Mutating a minibinder against a Protein NO VEIN C-terminal domain-containing protein

Our target is a Protein NO VEIN C-terminal domain-containing protein from Bacteroidota, or possibly one domain of it: MKSVSFEIPTEQLNKLLEMYPNKGKNSDVGNIAVMVAELYFKSLDPDSIFTRGSIDLQVTSKGRTENYEIKGTEDADIAWAKLKVSSRQCYDELVAGMILIRVTNIRNAKVILHFMKYGEDFTMVEEPRWSIKKVSNK

We start from this 71-residue minibinder: QPPVSPLAFMQLLMRPAVQAYEDGEGEGADADDDPSLSVAERRRRRGKRASPEERRAYLERRLRIARSAAQ

At the site, the binder's N-terminal loop lies along target L39, K42 and S43. Its first helix sets F9, L12 and L13 against a largely nonpolar patch that includes target L16, M19, M35, L39 and F50. A long loop and the second helix reach a more polar region around target N26, S27, D56 and S86, while the third helix runs past target K15, E18, M19 and Y20.

Every structure and outcome here comes from prediction, and none from measurement. We compare each mutant with the template, meaning the best design so far.

Mutant 1. We begin with A40L, in the second helix, where alanine touches target I55 and its backbone hydrogen-bonds to target D56. The mutant's predicted engagement with the target fades, so we keep the template. The binder settles differently, and L40 finds no lasting partner. The larger side chain may fit poorly in this arrangement.

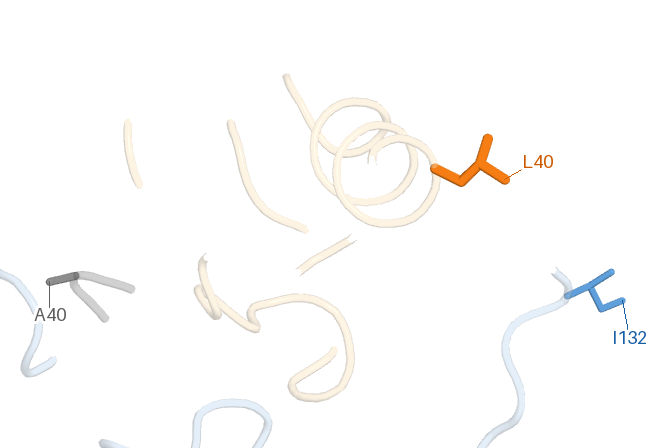
A40L near target I132, with the binders superimposed; in close-ups the old side chain is gray, the new one orange and target residues blue. Here and below, any dashes link polar atoms that lie close in one sampled model; a bond that most other predictions lack is treated as absent in the text.

Mutant 2. R62H changes a third-helix arginine that rests on target M19 and hydrogen-bonds to Y20. The predicted effect on binding is about neutral, and the template stays. Histidine lies against both residues, so ring contact may compensate for the missing hydrogen bond.

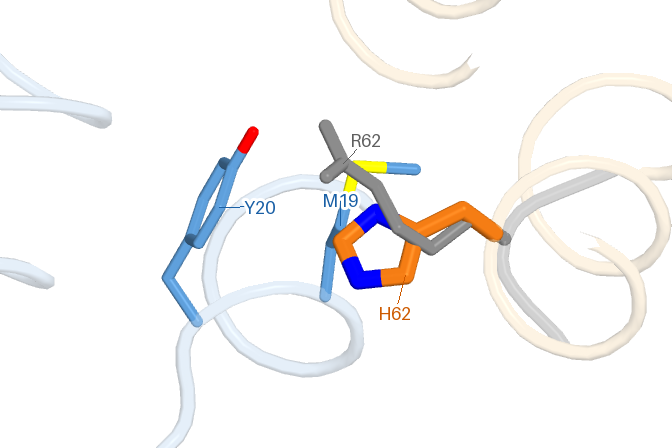
R62H beside target M19 and Y20.

Mutant 3. S5N alters an N-terminal loop serine that only grazes target Q12. Modelling suggests much poorer binding, and we drop the mutation. The binder can no longer be placed reliably, a result that so faint a contact does not explain.

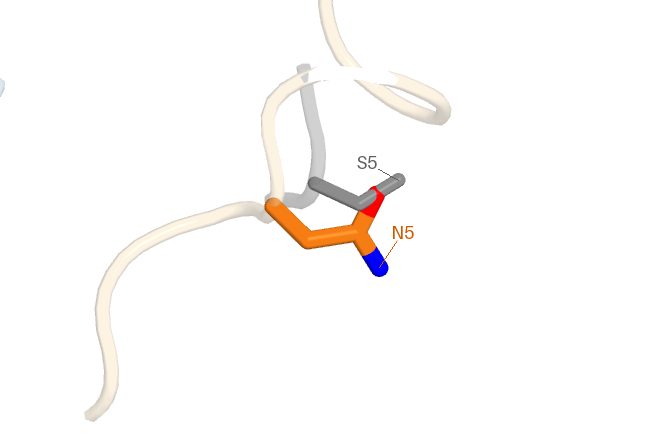
S5N, with no target residue near enough to draw.

Mutant 4. Next comes D30Q+V39L. In the long loop, D30 forms a salt bridge with target K25. In the second helix, V39 nestles against target G30, V34 and D56, with a backbone hydrogen bond to D56. Predicted engagement falls sharply, and the template stands. No trustworthy complex emerges. The missing charge or a crowded leucine could be responsible, but we cannot separate them.

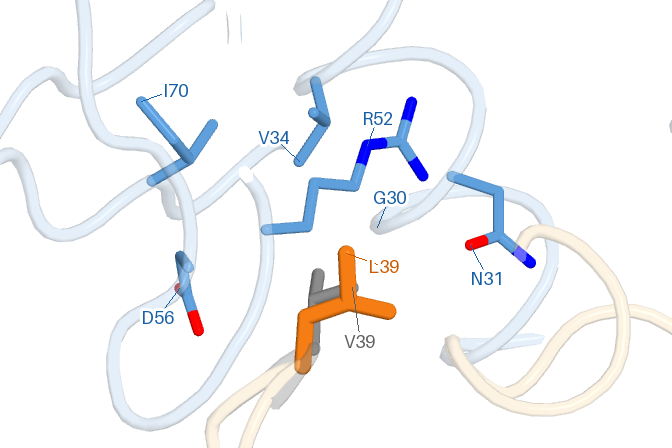
V39L among target G30, N31, V34, R52, D56 and I70.

Mutant 5. G28Y replaces a long-loop glycine that has no regular partner on the target. The computed effect on binding is roughly neutral, so the template is unchanged. Tyrosine also stays clear of the target, which probably explains why its bulk is tolerated.

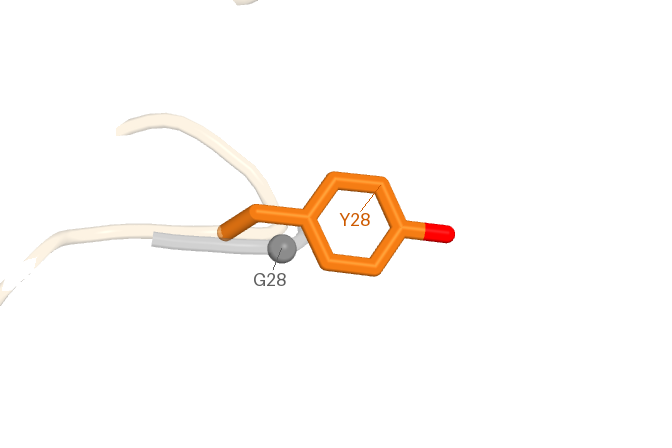
G28Y, with no target residue within drawing range.

Mutant 6. A69S sits near the end of the third helix, where alanine brushes target K15. The prediction points to far weaker binding, and we keep alanine. The model finds no convincing placement for the binder. Serine favors helices less than alanine does, but the contacts cannot account for so large a drop.

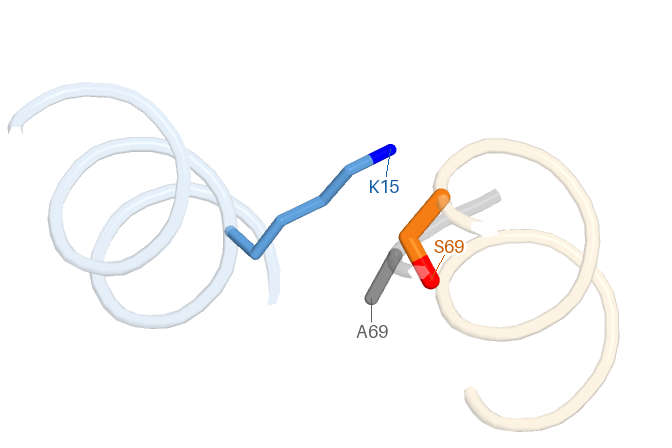
A69S beside target K15.

Mutant 7. In Q1M+R15L, the terminal glutamine touches target S43, while R15, in the first helix, lies against target F50 and hydrogen-bonds to its backbone. Engagement is predicted to hold about steady, and neither mutation is adopted. M1 spreads across target F6, Y40, S43 and L44, whereas L15 loses hold of the target. A gain at one position may offset a loss at the other.

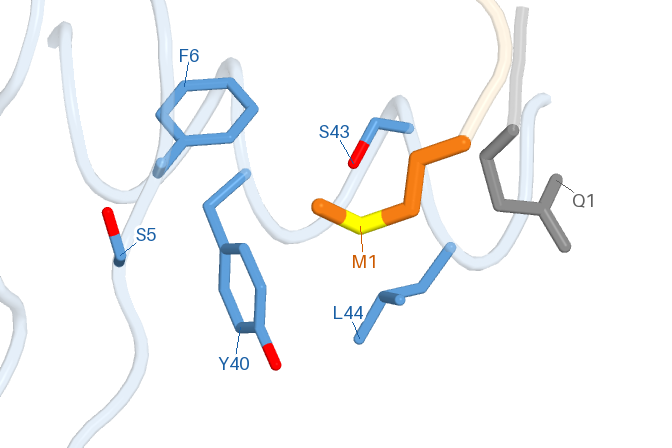
Q1M with target S5, F6, Y40, S43 and L44.

Mutant 8. V39E changes only the valine seated against target G30, V34 and D56. The predicted effect on binding is negative, so valine stays. E39 leaves that seat, and binder E41 loses its hydrogen bonds to target S86 and S87. A carboxylate probably suits neither the nonpolar V34 nor the acidic D56.

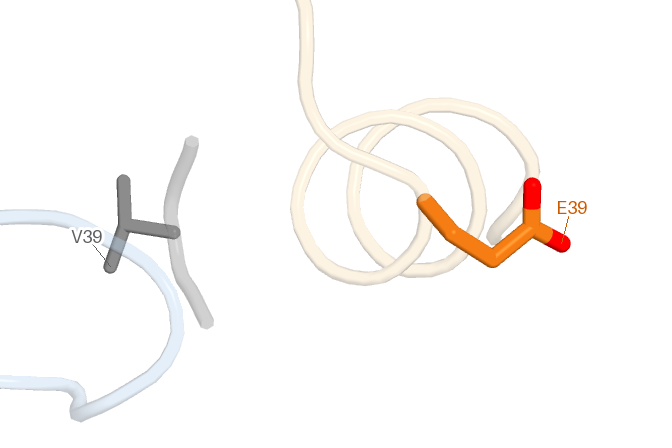
V39E, with the binders superimposed and no target residue close enough to show.

Mutant 9. Now consider V39P+A40R+S68Q. V39 and A40 both make backbone hydrogen bonds to target D56, and S68, in the third helix, hydrogen-bonds to target K15. Modelling suggests much weaker binding, and we retain the template. The binding arrangement becomes uncertain. Proline has no backbone NH to offer D56, which is a plausible cause, though either companion mutation could contribute.

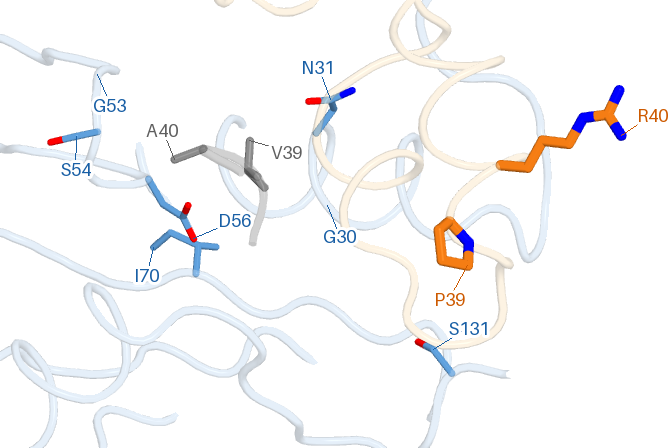
V39P+A40R superimposed on the template, near target G30, N31, G53, S54, D56, I70 and S131.

Mutant 10. P2H+G28Y+A40L combines changes to a proline that skims target S43, the glycine away from the interface, and the alanine beside target I55 and D56. Predicted engagement weakens, so the template stays. H2 touches target S43 and P46 and makes a backbone-to-backbone hydrogen bond with S43, but Y28 and L40 have no consistent partners. The binder moves, as it does in mutant 1, which makes the shared leucine a suspect.

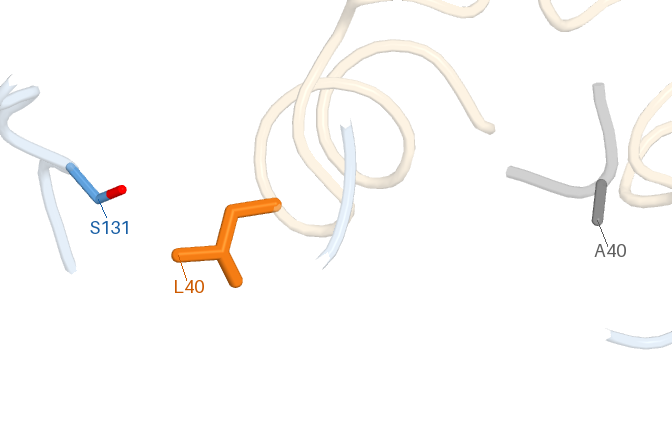
A40L near target S131, with the binders superimposed.

Mutant 11. P16A+A40L+R62H involves all three helices. P16 rests on target R52, A40 meets target I55 and D56, and R62 meets target M19 and Y20. The predicted effect on binding is positive, and this becomes our template. A16 makes only light contact with target Y20, M35 and R52, and H62 lies against M19 and Y20. This time L40 keeps the backbone bond to D56 and touches target S54. Removing a proline from the first helix may let the binder accommodate leucine, but P16A is never tested alone.

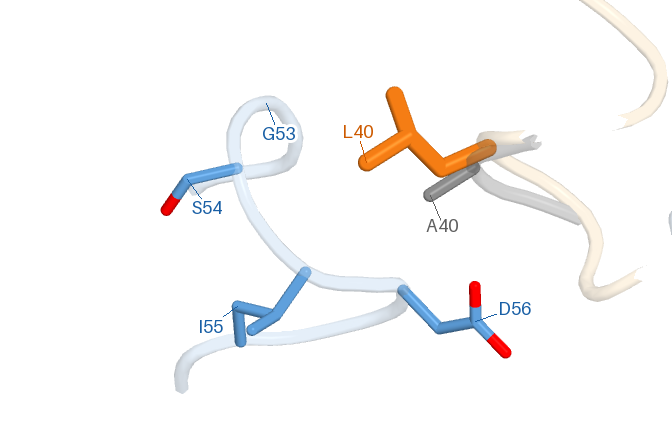
A40L beside target G53, S54, I55 and D56.

Mutant 12. On that template we try P3K+F9M+H62Q. P3 is only just in reach of target P9, F9 sits among target Q12, K15, L16 and L39, and H62 covers target M19 and Y20. The calculation suggests poorer binding, and we carry none of these forward. K3 finds no stable partner, and M9 loses K15. Q62 still touches M19 and hydrogen-bonds to its backbone, but loses Y20. Giving up two rings may reduce the fit, though no single mutation can be blamed.

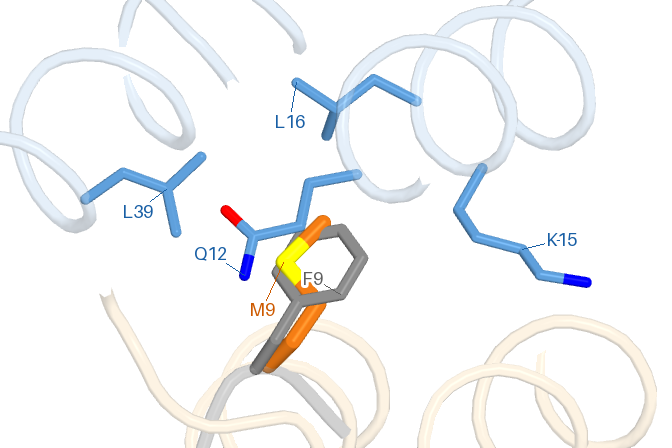
F9M among target Q12, K15, L16 and L39.

Mutant 13. P2H+E27P changes the proline at the edge of target S43 and a long-loop glutamate with no settled contact. Predicted engagement strengthens, and both mutations join the template. H2 again bonds backbone to backbone with S43 and touches target P46, while P27 stays off the target. Binder L12 gains target M35, E38 and L39, although binder D33 lets go of target K25 and N26. Histidine may secure the terminus and proline may stiffen the loop, but their contributions are not separated.

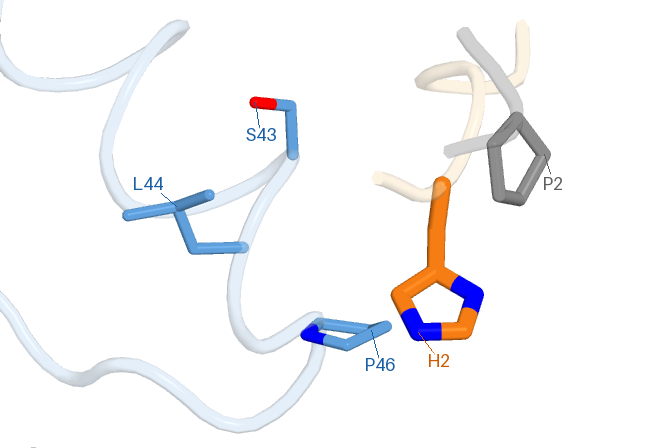
P2H beside target S43, L44 and P46.

Mutant 14. Next is L40E+I65V. L40 now touches target S54 and I55 and keeps its backbone bond to D56, while I65, in the third helix, leans on target E18 and M19. The computed effect on binding is negative, so the template holds. E40 retains the bond and touches target G53 and S54, and V65 reaches K15 as well as E18 and M19. However, binder L12 loses target M35, E38 and L39. Either an acid near D56 or a smaller side chain over M19 might unsettle the fit.

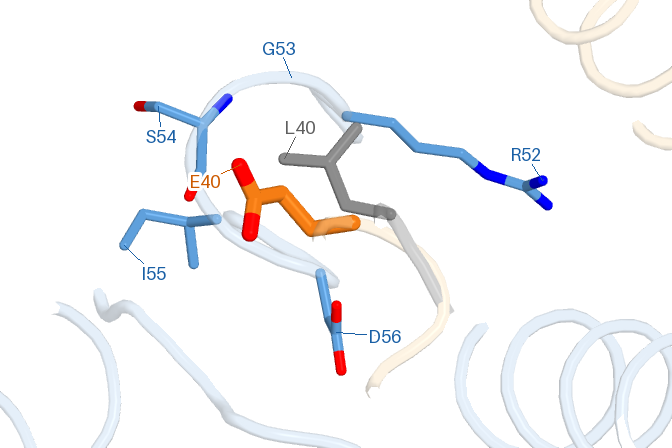
L40E with target R52, G53, S54, I55 and D56.

Mutant 15. F9W enlarges the first-helix ring that sits among target Q12, K15, L16 and L39. Modelling suggests essentially unchanged binding, and we keep phenylalanine. Tryptophan trades K15 for target M35 and retains the other partners. The patch seems to have room for either aromatic ring.

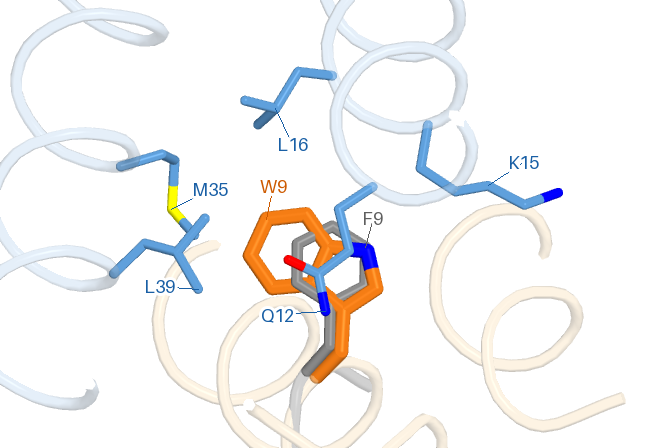
F9W among target Q12, K15, L16, M35 and L39.

Mutant 16. L13I+I65L exchanges isomers on the first and third helices. L13 contacts target M19 and M35, and I65 contacts target E18 and M19. Predicted engagement drops steeply, so we keep the template. L65 has the same partners as before, but I13 holds only M19, and binder L12 and A16 also lose M35. The branching of isoleucine may spoil the fit around M35, although the mutation at 65 could share the blame.

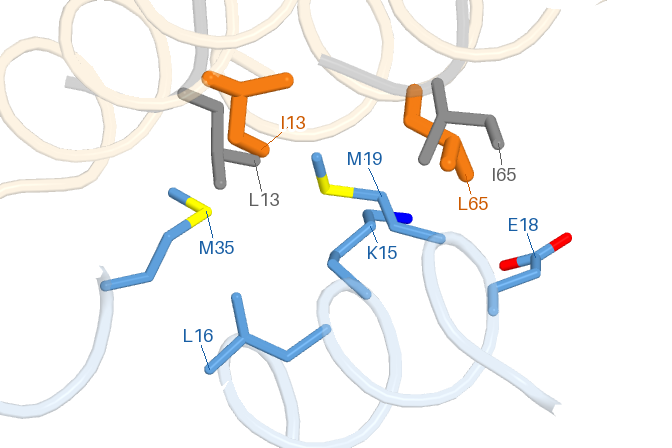
L13I+I65L with target K15, L16, E18, M19 and M35.

Mutant 17. Q1R changes the terminal glutamine, which in this template only brushes target S43 and L44. The predicted effect on binding is favorable, and the mutant becomes the template. R1 rests on S43 and hydrogen-bonds to the backbone of target S5, while binder L12 picks up target K42. Arginine's length and hydrogen-bond donors probably help fasten the terminus.

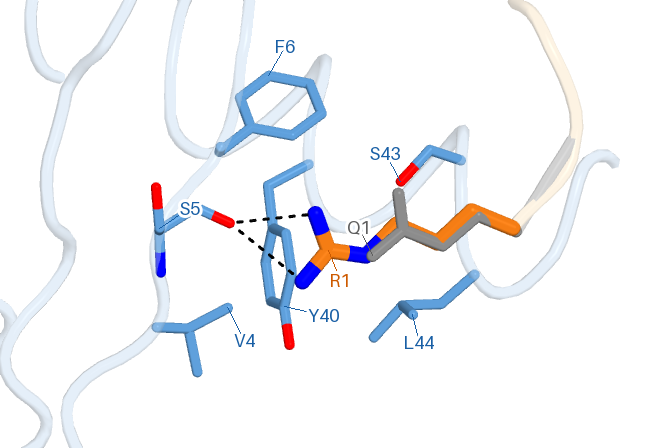
Q1R near target V4, S5, F6, Y40, S43 and L44.

Mutant 18. R1Y+R42Q replaces two arginines: R1, which meets target S5 and S43, and R42, which extends from the second helix to target N26 and S27. The prediction suggests poorer binding, so both arginines stay. Y1 lies against target Y40 and L44 without the bond to S5, and Q42 keeps only S27. Either loss could matter, as could the reduced positive charge.

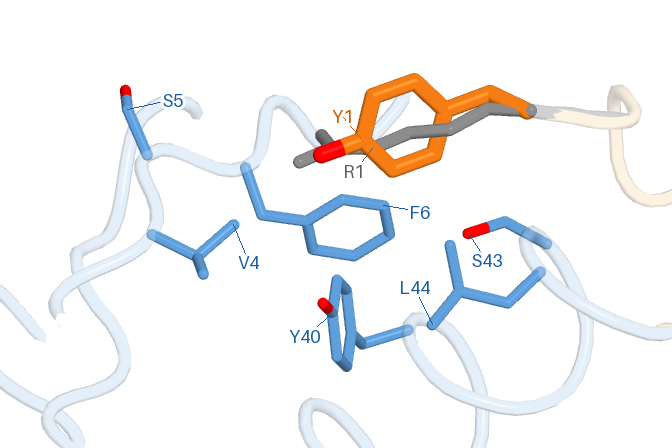
R1Y near target V4, S5, F6, Y40, S43 and L44.

The best design overall is mutant 17, which carries Q1R+P2H+P16A+E27P+A40L+R62H. Its interface is modelled with confidence, and it is predicted to bind far better than the starting design.

Its sequence is: RHPVSPLAFMQLLMRAAVQAYEDGEGPGADADDDPSLSVLERRRRRGKRASPEERRAYLERHLRIARSAAQ

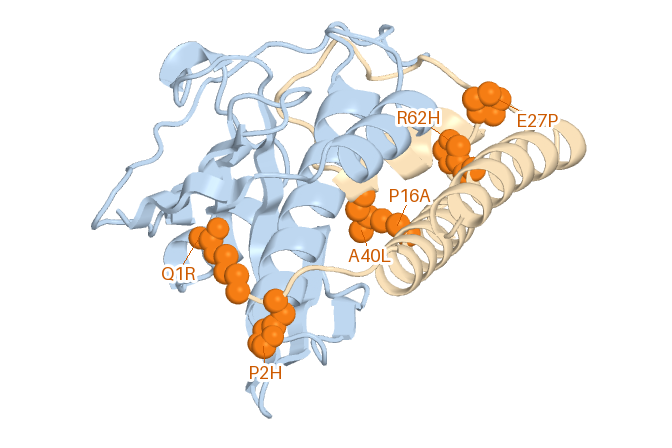
The final complex, with the target pale blue, the binder pale orange and side chains that differ from the start as orange spheres.

So what does this target want from a binder? The predictions favor a nonpolar face on the first helix: phenylalanine or tryptophan at 9 against target L16 and L39, leucine at 12 against K42 and F50, and leucine at 13 against M19 and M35. On the third helix, they favor keeping I65 over target E18 and M19, with histidine or arginine at 62 reaching Y20.

At the N-terminus, they favor arginine at 1, bonding to the backbone of target S5. Histidine at 2, beside target S43, helps only as part of a pair. On the second helix, they favor a compact valine at 39 and backbone hydrogen bonds from 39 and 40 to target D56, with R42 retained beside target N26 and S27. Leucine at 40 is favored only in the company of P16A and R62H.

The predictions argue against glutamate at 39, asparagine at 5 and serine at 69, the last two despite how little those positions touch the target. They also disfavor L13I+I65L, L40E+I65V and the combinations that put leucine or proline at 39, though there the individual mutations remain untested.